Biochemist: The target is a bacterial FIST domain-containing protein: MKQLHFQEKYPITVVDIAKTETCFQSAEAIADYFKACIASTPRVSYIAGFDHLAHTKAIGGEIAPGIQAAVNVVFCFGHALPNPQVLAVRPRSIGIADMGDHFVISFMDAPMKPANDAMQAWALALRNA

The starting minibinder is: MNLTFPREKAREGFQLIVDSMRRKGVSEKKIAKARKLLEDALEGEETISHRKFFEALKILVSN

Co-folded model of the target and the binder:
């Protein structure tokens, strides 16, 4: 597990998982696993799966070499809409990239420690091949 | 950190994986085995640890 800064400013968590170290062998299976974790957590709501690779192809965008699948699991921590500014930090997304021989799981760190701990624990469990 | 899921929410989330794996041709024998492991971990408990939840899921996704 790596703690990085996207564009040197925005903290993200990145988990690289070799396909040999996990029983989850597709981005879809990993997305379904995250959806199950979300559904199993009180006050956390699944919103959508987003096929980012298909999206980028459809708009004619460049795709980095080696990306074979790219999925965002879009979801929200929290049960209320307490003020308009929360929209700047919600919904959240966990990214799943299939690189052929490994997966890259990544997400922007949440300000609330319990949310961050949950996402980290979910991602790290995938290394339990 | 020991994450846990409430028993009823754990069953809801587990069913989502069962539905997905059944569509992919996972046998009812594997599904029953995985569900038994989940329900054994929930016997007499109001929660299941994420670790035990994950072990039940692995039965569904393994060869």
């Amino acid at each position: 597990m790596k703690q990085l800064h996207f564009q040197e400013k925005y903290p993200i968590t990145v988990v690289d998982i070799a396909k040999t170290e996990t029983c989850f062998q597709s981005a879809e299976a990993i997305a379904d696993y995250f959806k199950a974790c979300i559904a199993s957590t009180p006050r956390v709501s699944y919103i959508a799966g987003f096929d980012h690779l298909a999206h980028t192809k459809a708009i004619g965008g460049e795709i980095a070499p080696g990306i074979q699948a790219a999925v965002n699991v879009v979801f929200c921590f929290g049960h209320a809409l307490p003020n308009p500014q929360v929209l700047a930090v919600r919904p959240r997304s966990i990214g799943i990239a299939d690189m052929g021989d490994h997966f890259v799981i990544s997400f922007m760190d949440a300000p609330m420690k319990p949310a961050n701990d949950a996402m980290q624990a979910w991602a790290l469990a995938l290394r339990n091949a | 950190m020991n994450l846990t899921f409430p028993r009823e929410k754990a069953r809801e989330g587990f069913q989502l994986i069962v539905d997905s794996m059944r569509r992919k041709g996972v046998s009812e024998k594997k599904i029953a085995k995985a569900r038994k492991l989940l329900e054994d971990a929930l016997e007499g408990e109001e929660t299941i640890s994420h670790r035990k939840f994950f072990e039940a899921l692995k039965i569904l996704v393994s060869n």

Structural biologist: All structures and binding changes here come from computational predictions, not measurements.

Biochemist: What does E to I at position 12, in the binder's first helix, do?

Structural biologist: Predicted binding is improved, and this variant becomes the reference for comparison. Both side chains only graze target A39, so contacts don't explain the gain. A nonpolar residue may simply suit that alanine better than a charge.

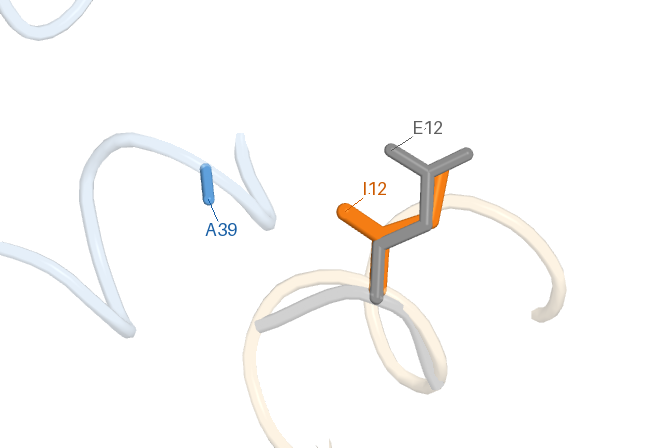
E to I at position 12, with the old side chain gray, the new one orange and target A39 blue. The close-ups each come from a single predicted structure, whose polar contacts are dashed; the text goes by what most predictions agree on, which may be fewer bonds.

Biochemist: And F to M at position 53 with K to N at position 58, in the third helix?

Structural biologist: The pair is predicted to weaken binding greatly. In the reference, F53 rests on target A36 and K58 on target C23. The variant cannot be placed reliably, and neither edit can be singled out.

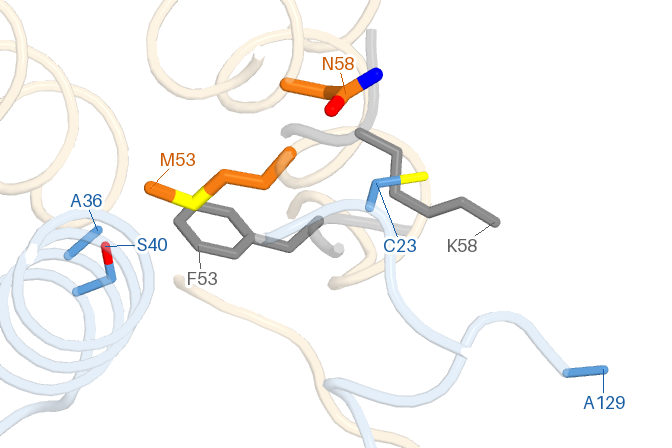
F to M at position 53 and K to N at position 58, near target C23 and A36.

Biochemist: What about G to D at position 13 with L to F at position 57?

Structural biologist: That is a large predicted loss, with no dependable bound structure. Binder G13 lies close to target A36, A39 and S40, while L57 meets target Y33. Either larger side chain might crowd the interface.

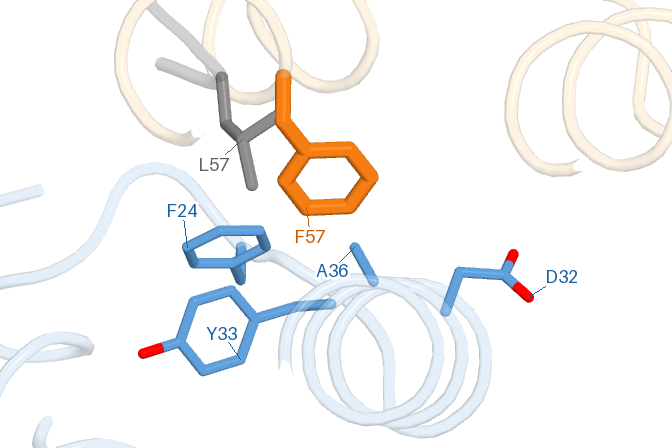
L to F at position 57, with target F24, D32, Y33 and A36.

Biochemist: How does F to H at position 54, in the third helix, fare?

Structural biologist: It is computed to be highly unfavorable. Phenylalanine lies against target F24, Y33, A125, L126 and A129; histidine trades that for a hydrogen bond to the A125 backbone. A polar ring probably suits this greasy patch poorly.

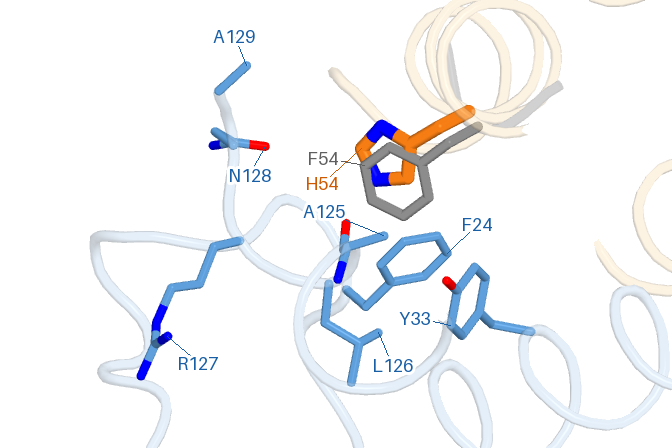
F to H at position 54, with target F24, Y33, A125 and L126.

Biochemist: And M to Y at position 1 with H to Y at position 50?

Structural biologist: Predicted binding is sharply reduced. Binder residue 1 shifts from target D117 to A121. Residue 50, in the third helix, stays against target W122 but switches its hydrogen bond from Y33 to T41. Either edit could be responsible.

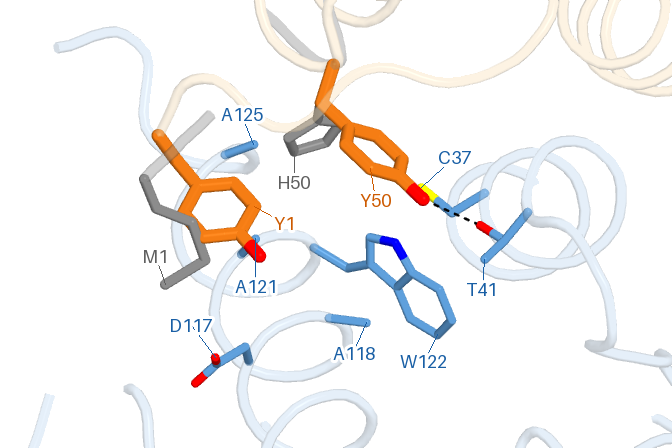
M to Y at position 1 and H to Y at position 50, with target T41, D117, A121 and W122.

Biochemist: What of M to S at position 1 with F to Y at position 5, in the first strand?

Structural biologist: This is expected to be a stronger binder, and both edits join the reference. S1 gives up methionine's contact with target D117. Y5 leaves target C37, keeps S40 and adds a hydrogen bond to W122. Its hydroxyl may help, though the edits aren't separated.

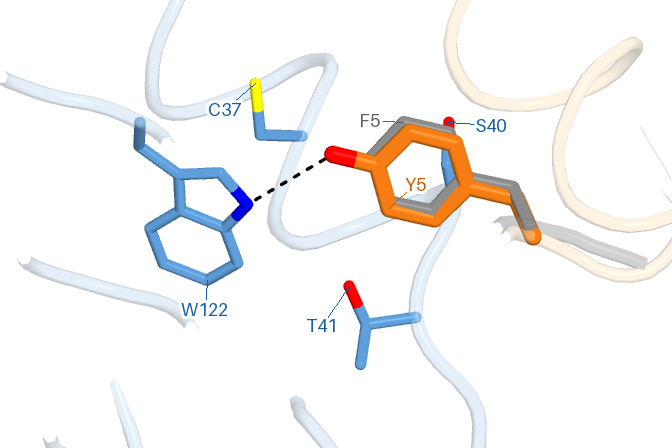
F to Y at position 5, with target C37, S40 and W122.

Biochemist: What happens with F to V at position 54?

Structural biologist: Predicted binding is essentially unchanged, so F54 stays. Valine holds target Y33 and A125 but misses F24 and N128, while binder H50 picks up target A121 and A125. A smaller nonpolar residue seems sufficient.

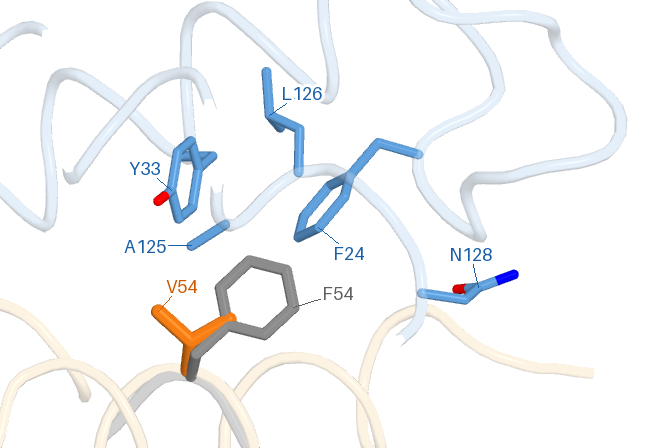
F to V at position 54, with target F24, Y33, A125 and N128.

Biochemist: And P to F at position 6, in the first strand?

Structural biologist: Predicted binding falls steeply. Proline sits against target P42, and the variant has no trustworthy placement. Proline's compact shape or its restraint on the backbone may matter here.

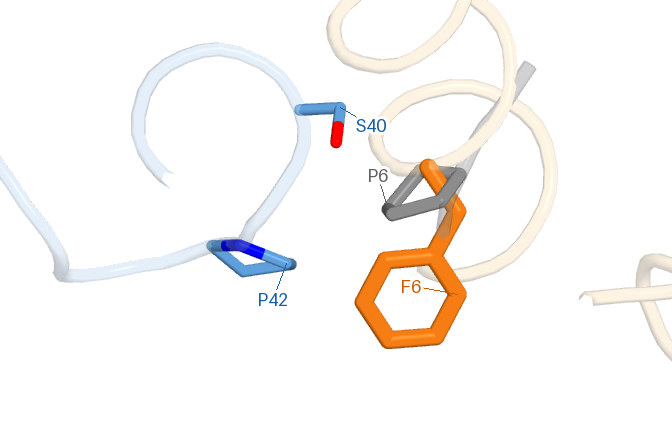
P to F at position 6, beside target S40 and P42.

Biochemist: How about Y to R at position 5?

Structural biologist: It is expected to be a much weaker binder. Arginine's contacts are uncertain, but a flexible, charged chain is plausibly a poor substitute for a ring that rests on target S40 and hydrogen-bonds to W122.

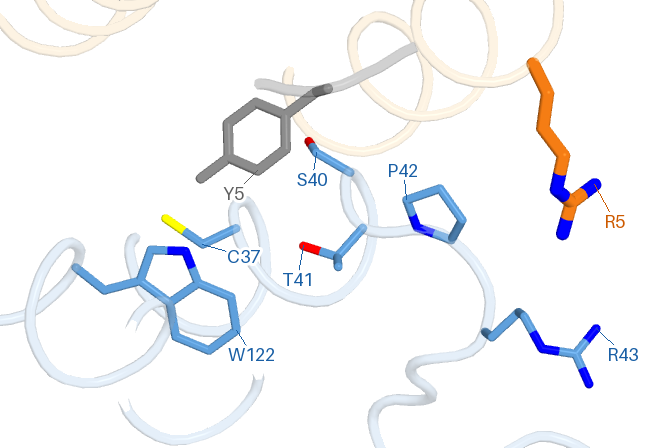
Y to R at position 5, overlaid on the reference pose, with target S40, R43 and W122.

Biochemist: What does H to M at position 50 do?

Structural biologist: It is computed to be unfavorable. Methionine touches target A121 in place of histidine's packing and hydrogen bond with Y33, and binder I17 loses target D32, Y33 and A36. Histidine may help seat both helices.

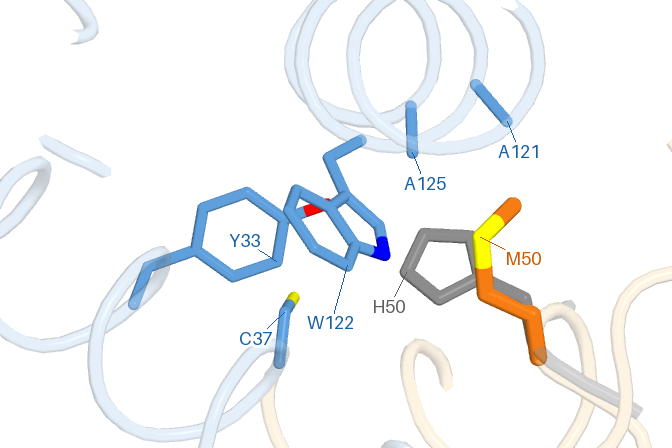
H to M at position 50, with target Y33, A121 and W122.

Biochemist: And Y to H at position 5 with F to V at position 54?

Structural biologist: Together they give a large predicted loss. H5 makes no lasting target contact, and neighboring P6 leaves target P42. V54 again touches target Y33 and A125, and since it is neutral alone, histidine is the likelier cause.

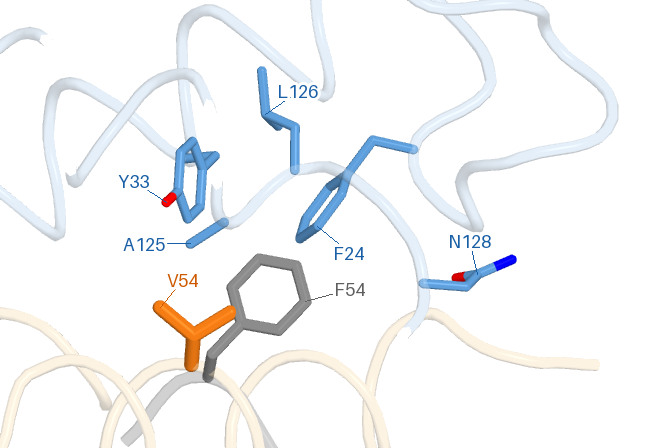
F to V at position 54, with target F24, Y33 and A125.

Biochemist: What about F to W at position 14, in the first helix?

Structural biologist: Predicted binding is greatly reduced. Either ring only brushes target S40, so direct contacts don't explain it. Binder I17, F53 and F54 lose contacts, hinting that the extra bulk shifts the helices.

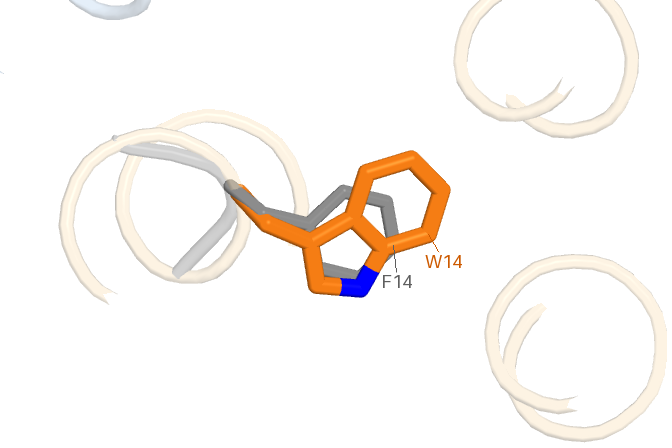
F to W at position 14, with no target residue near enough to draw.

Biochemist: How does Y to I at position 5 compare?

Structural biologist: It is predicted to weaken binding severely. Isoleucine still meets target S40 but cannot hydrogen-bond to W122, which also loses contact with binder L3. A branched aliphatic chain apparently cannot replace the flat ring.

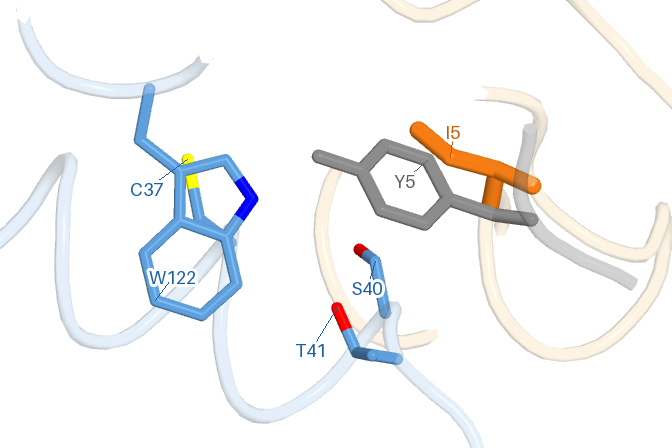
Y to I at position 5, with target C37, S40 and W122.

Biochemist: And K to V at position 9, in the first helix?

Structural biologist: That is computed to be strongly unfavorable. Valine keeps the packing and backbone hydrogen bond with target S40 and even adds P42, so local contacts offer no explanation. Its lower helix propensity might contribute.

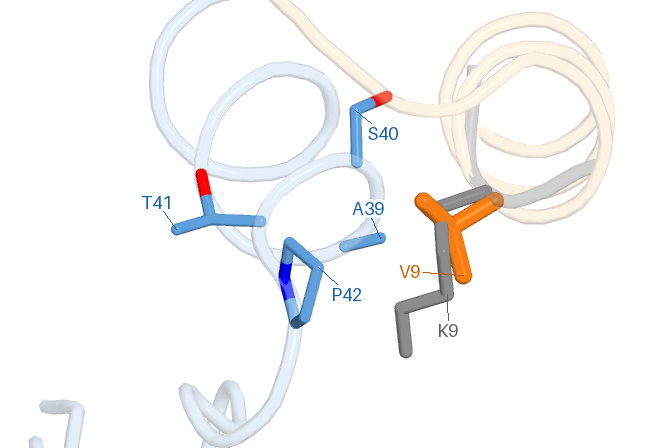
K to V at position 9, with target A39, S40 and P42.

Biochemist: What of Y to G at position 5 with V to M at position 61, in the third helix?

Structural biologist: The predicted loss is large, and the bound arrangement is uncertain. Glycine removes the ring that reaches target S40 and W122, while methionine may fit poorly where valine meets target C23 and F24. Their effects can't be separated.

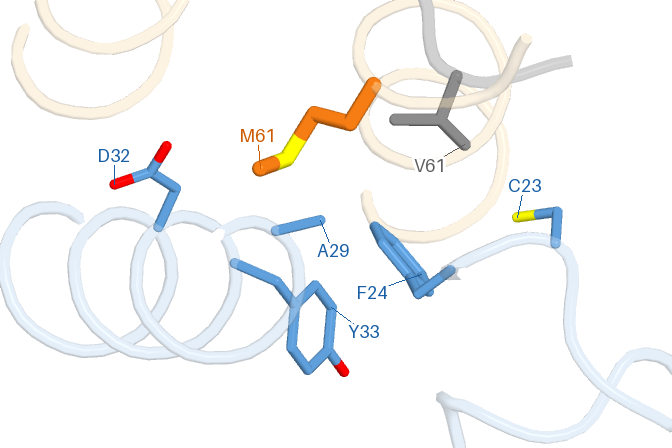
V to M at position 61, with target C23, F24 and Y33.

Biochemist: And Y to H at position 5 with S to H at position 20, in the first helix?

Structural biologist: This is expected to be a far weaker binder, with no reliable placement. Both replaced residues make hydrogen bonds, Y5 to target W122 and S20 to target D32. H5 is already suspect, so the effect of H20 remains unknown.

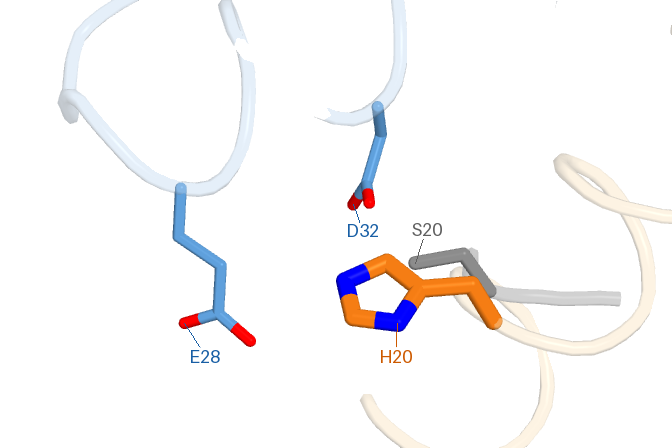
S to H at position 20, with target E28 and D32.

Biochemist: What does I to F at position 17, in the first helix, do?

Structural biologist: It is predicted to strengthen binding and enters the reference. The ring keeps isoleucine's contacts with target D32, Y33 and A36 and also reaches F24. That aromatic packing seems to outweigh losses elsewhere, including binder S20's hydrogen bond to target D32.

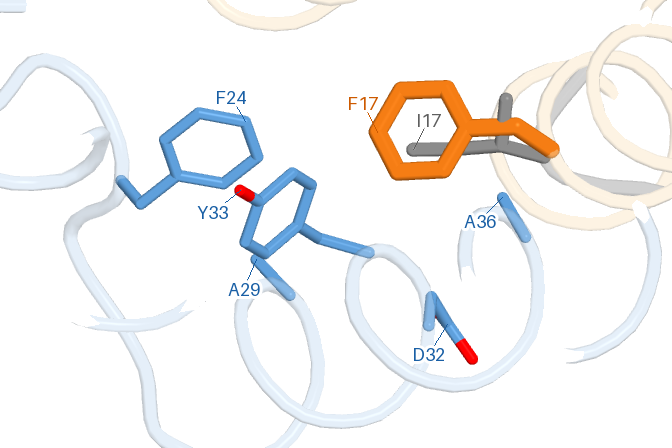
I to F at position 17, with target F24, D32, Y33 and A36.

Biochemist: How about Y to F at position 5 with F to A at position 54?

Structural biologist: Predicted binding is about the same, so the reference stands. F5 lacks the hydrogen bond to target W122 but lies on C37 and S40, and A54 only skims target Y33 and A125. Neither the hydroxyl nor the ring at 54 looks essential, though the edits could offset each other.

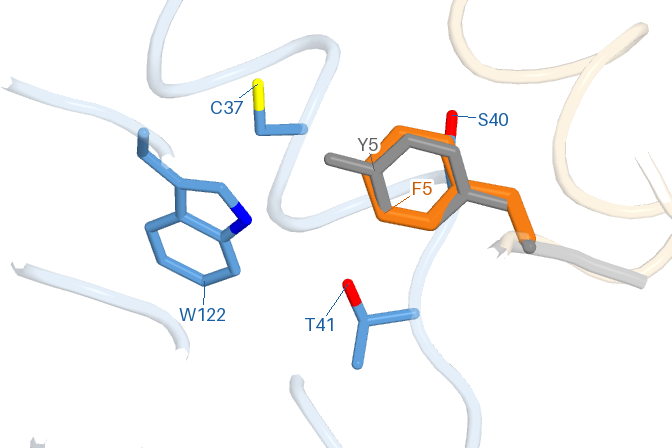
Y to F at position 5, with target C37, S40 and W122.

Biochemist: Which design ranks highest?

Structural biologist: The one carrying M to S at position 1, F to Y at position 5, E to I at position 12 and I to F at position 17. Its interface is confidently modelled, and predicted binding is much improved over the start: SNLTYPREKARIGFQLFVDSMRRKGVSEKKIAKARKLLEDALEGEETISHRKFFEALKILVSN

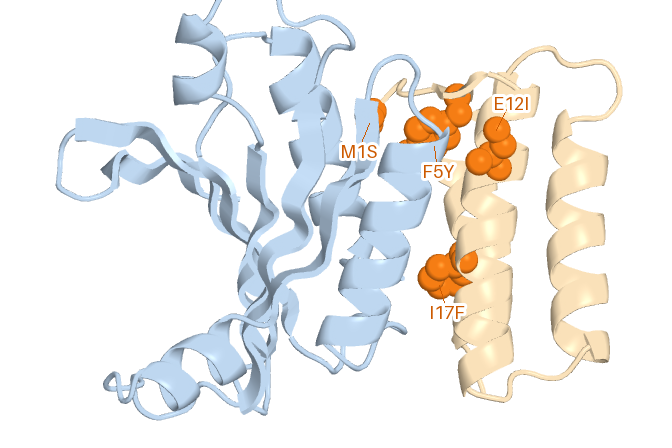
The final complex, with the target pale blue, the binder pale orange and side chains that differ from the start as orange spheres.

Biochemist: So what does this target want from a binder?

Structural biologist: The predictions favor nonpolar cover for target F24, Y33 and A36, with phenylalanine at binder position 17 alongside F53, L57 and V61. Near target S40, P42 and W122, they favor tyrosine or phenylalanine at binder position 5, proline at 6 and lysine at 9. Histidine at 50 supplies a hydrogen bond to target Y33, isoleucine is preferred to glutamate at 12, and position 54 can shrink if it stays nonpolar.

They disfavor arginine, isoleucine and probably histidine at 5, phenylalanine at 6, valine at 9, tryptophan at 14, methionine at 50 and histidine at 54. The other losing edits appear only in pairs, so the predictions argue only against those combinations.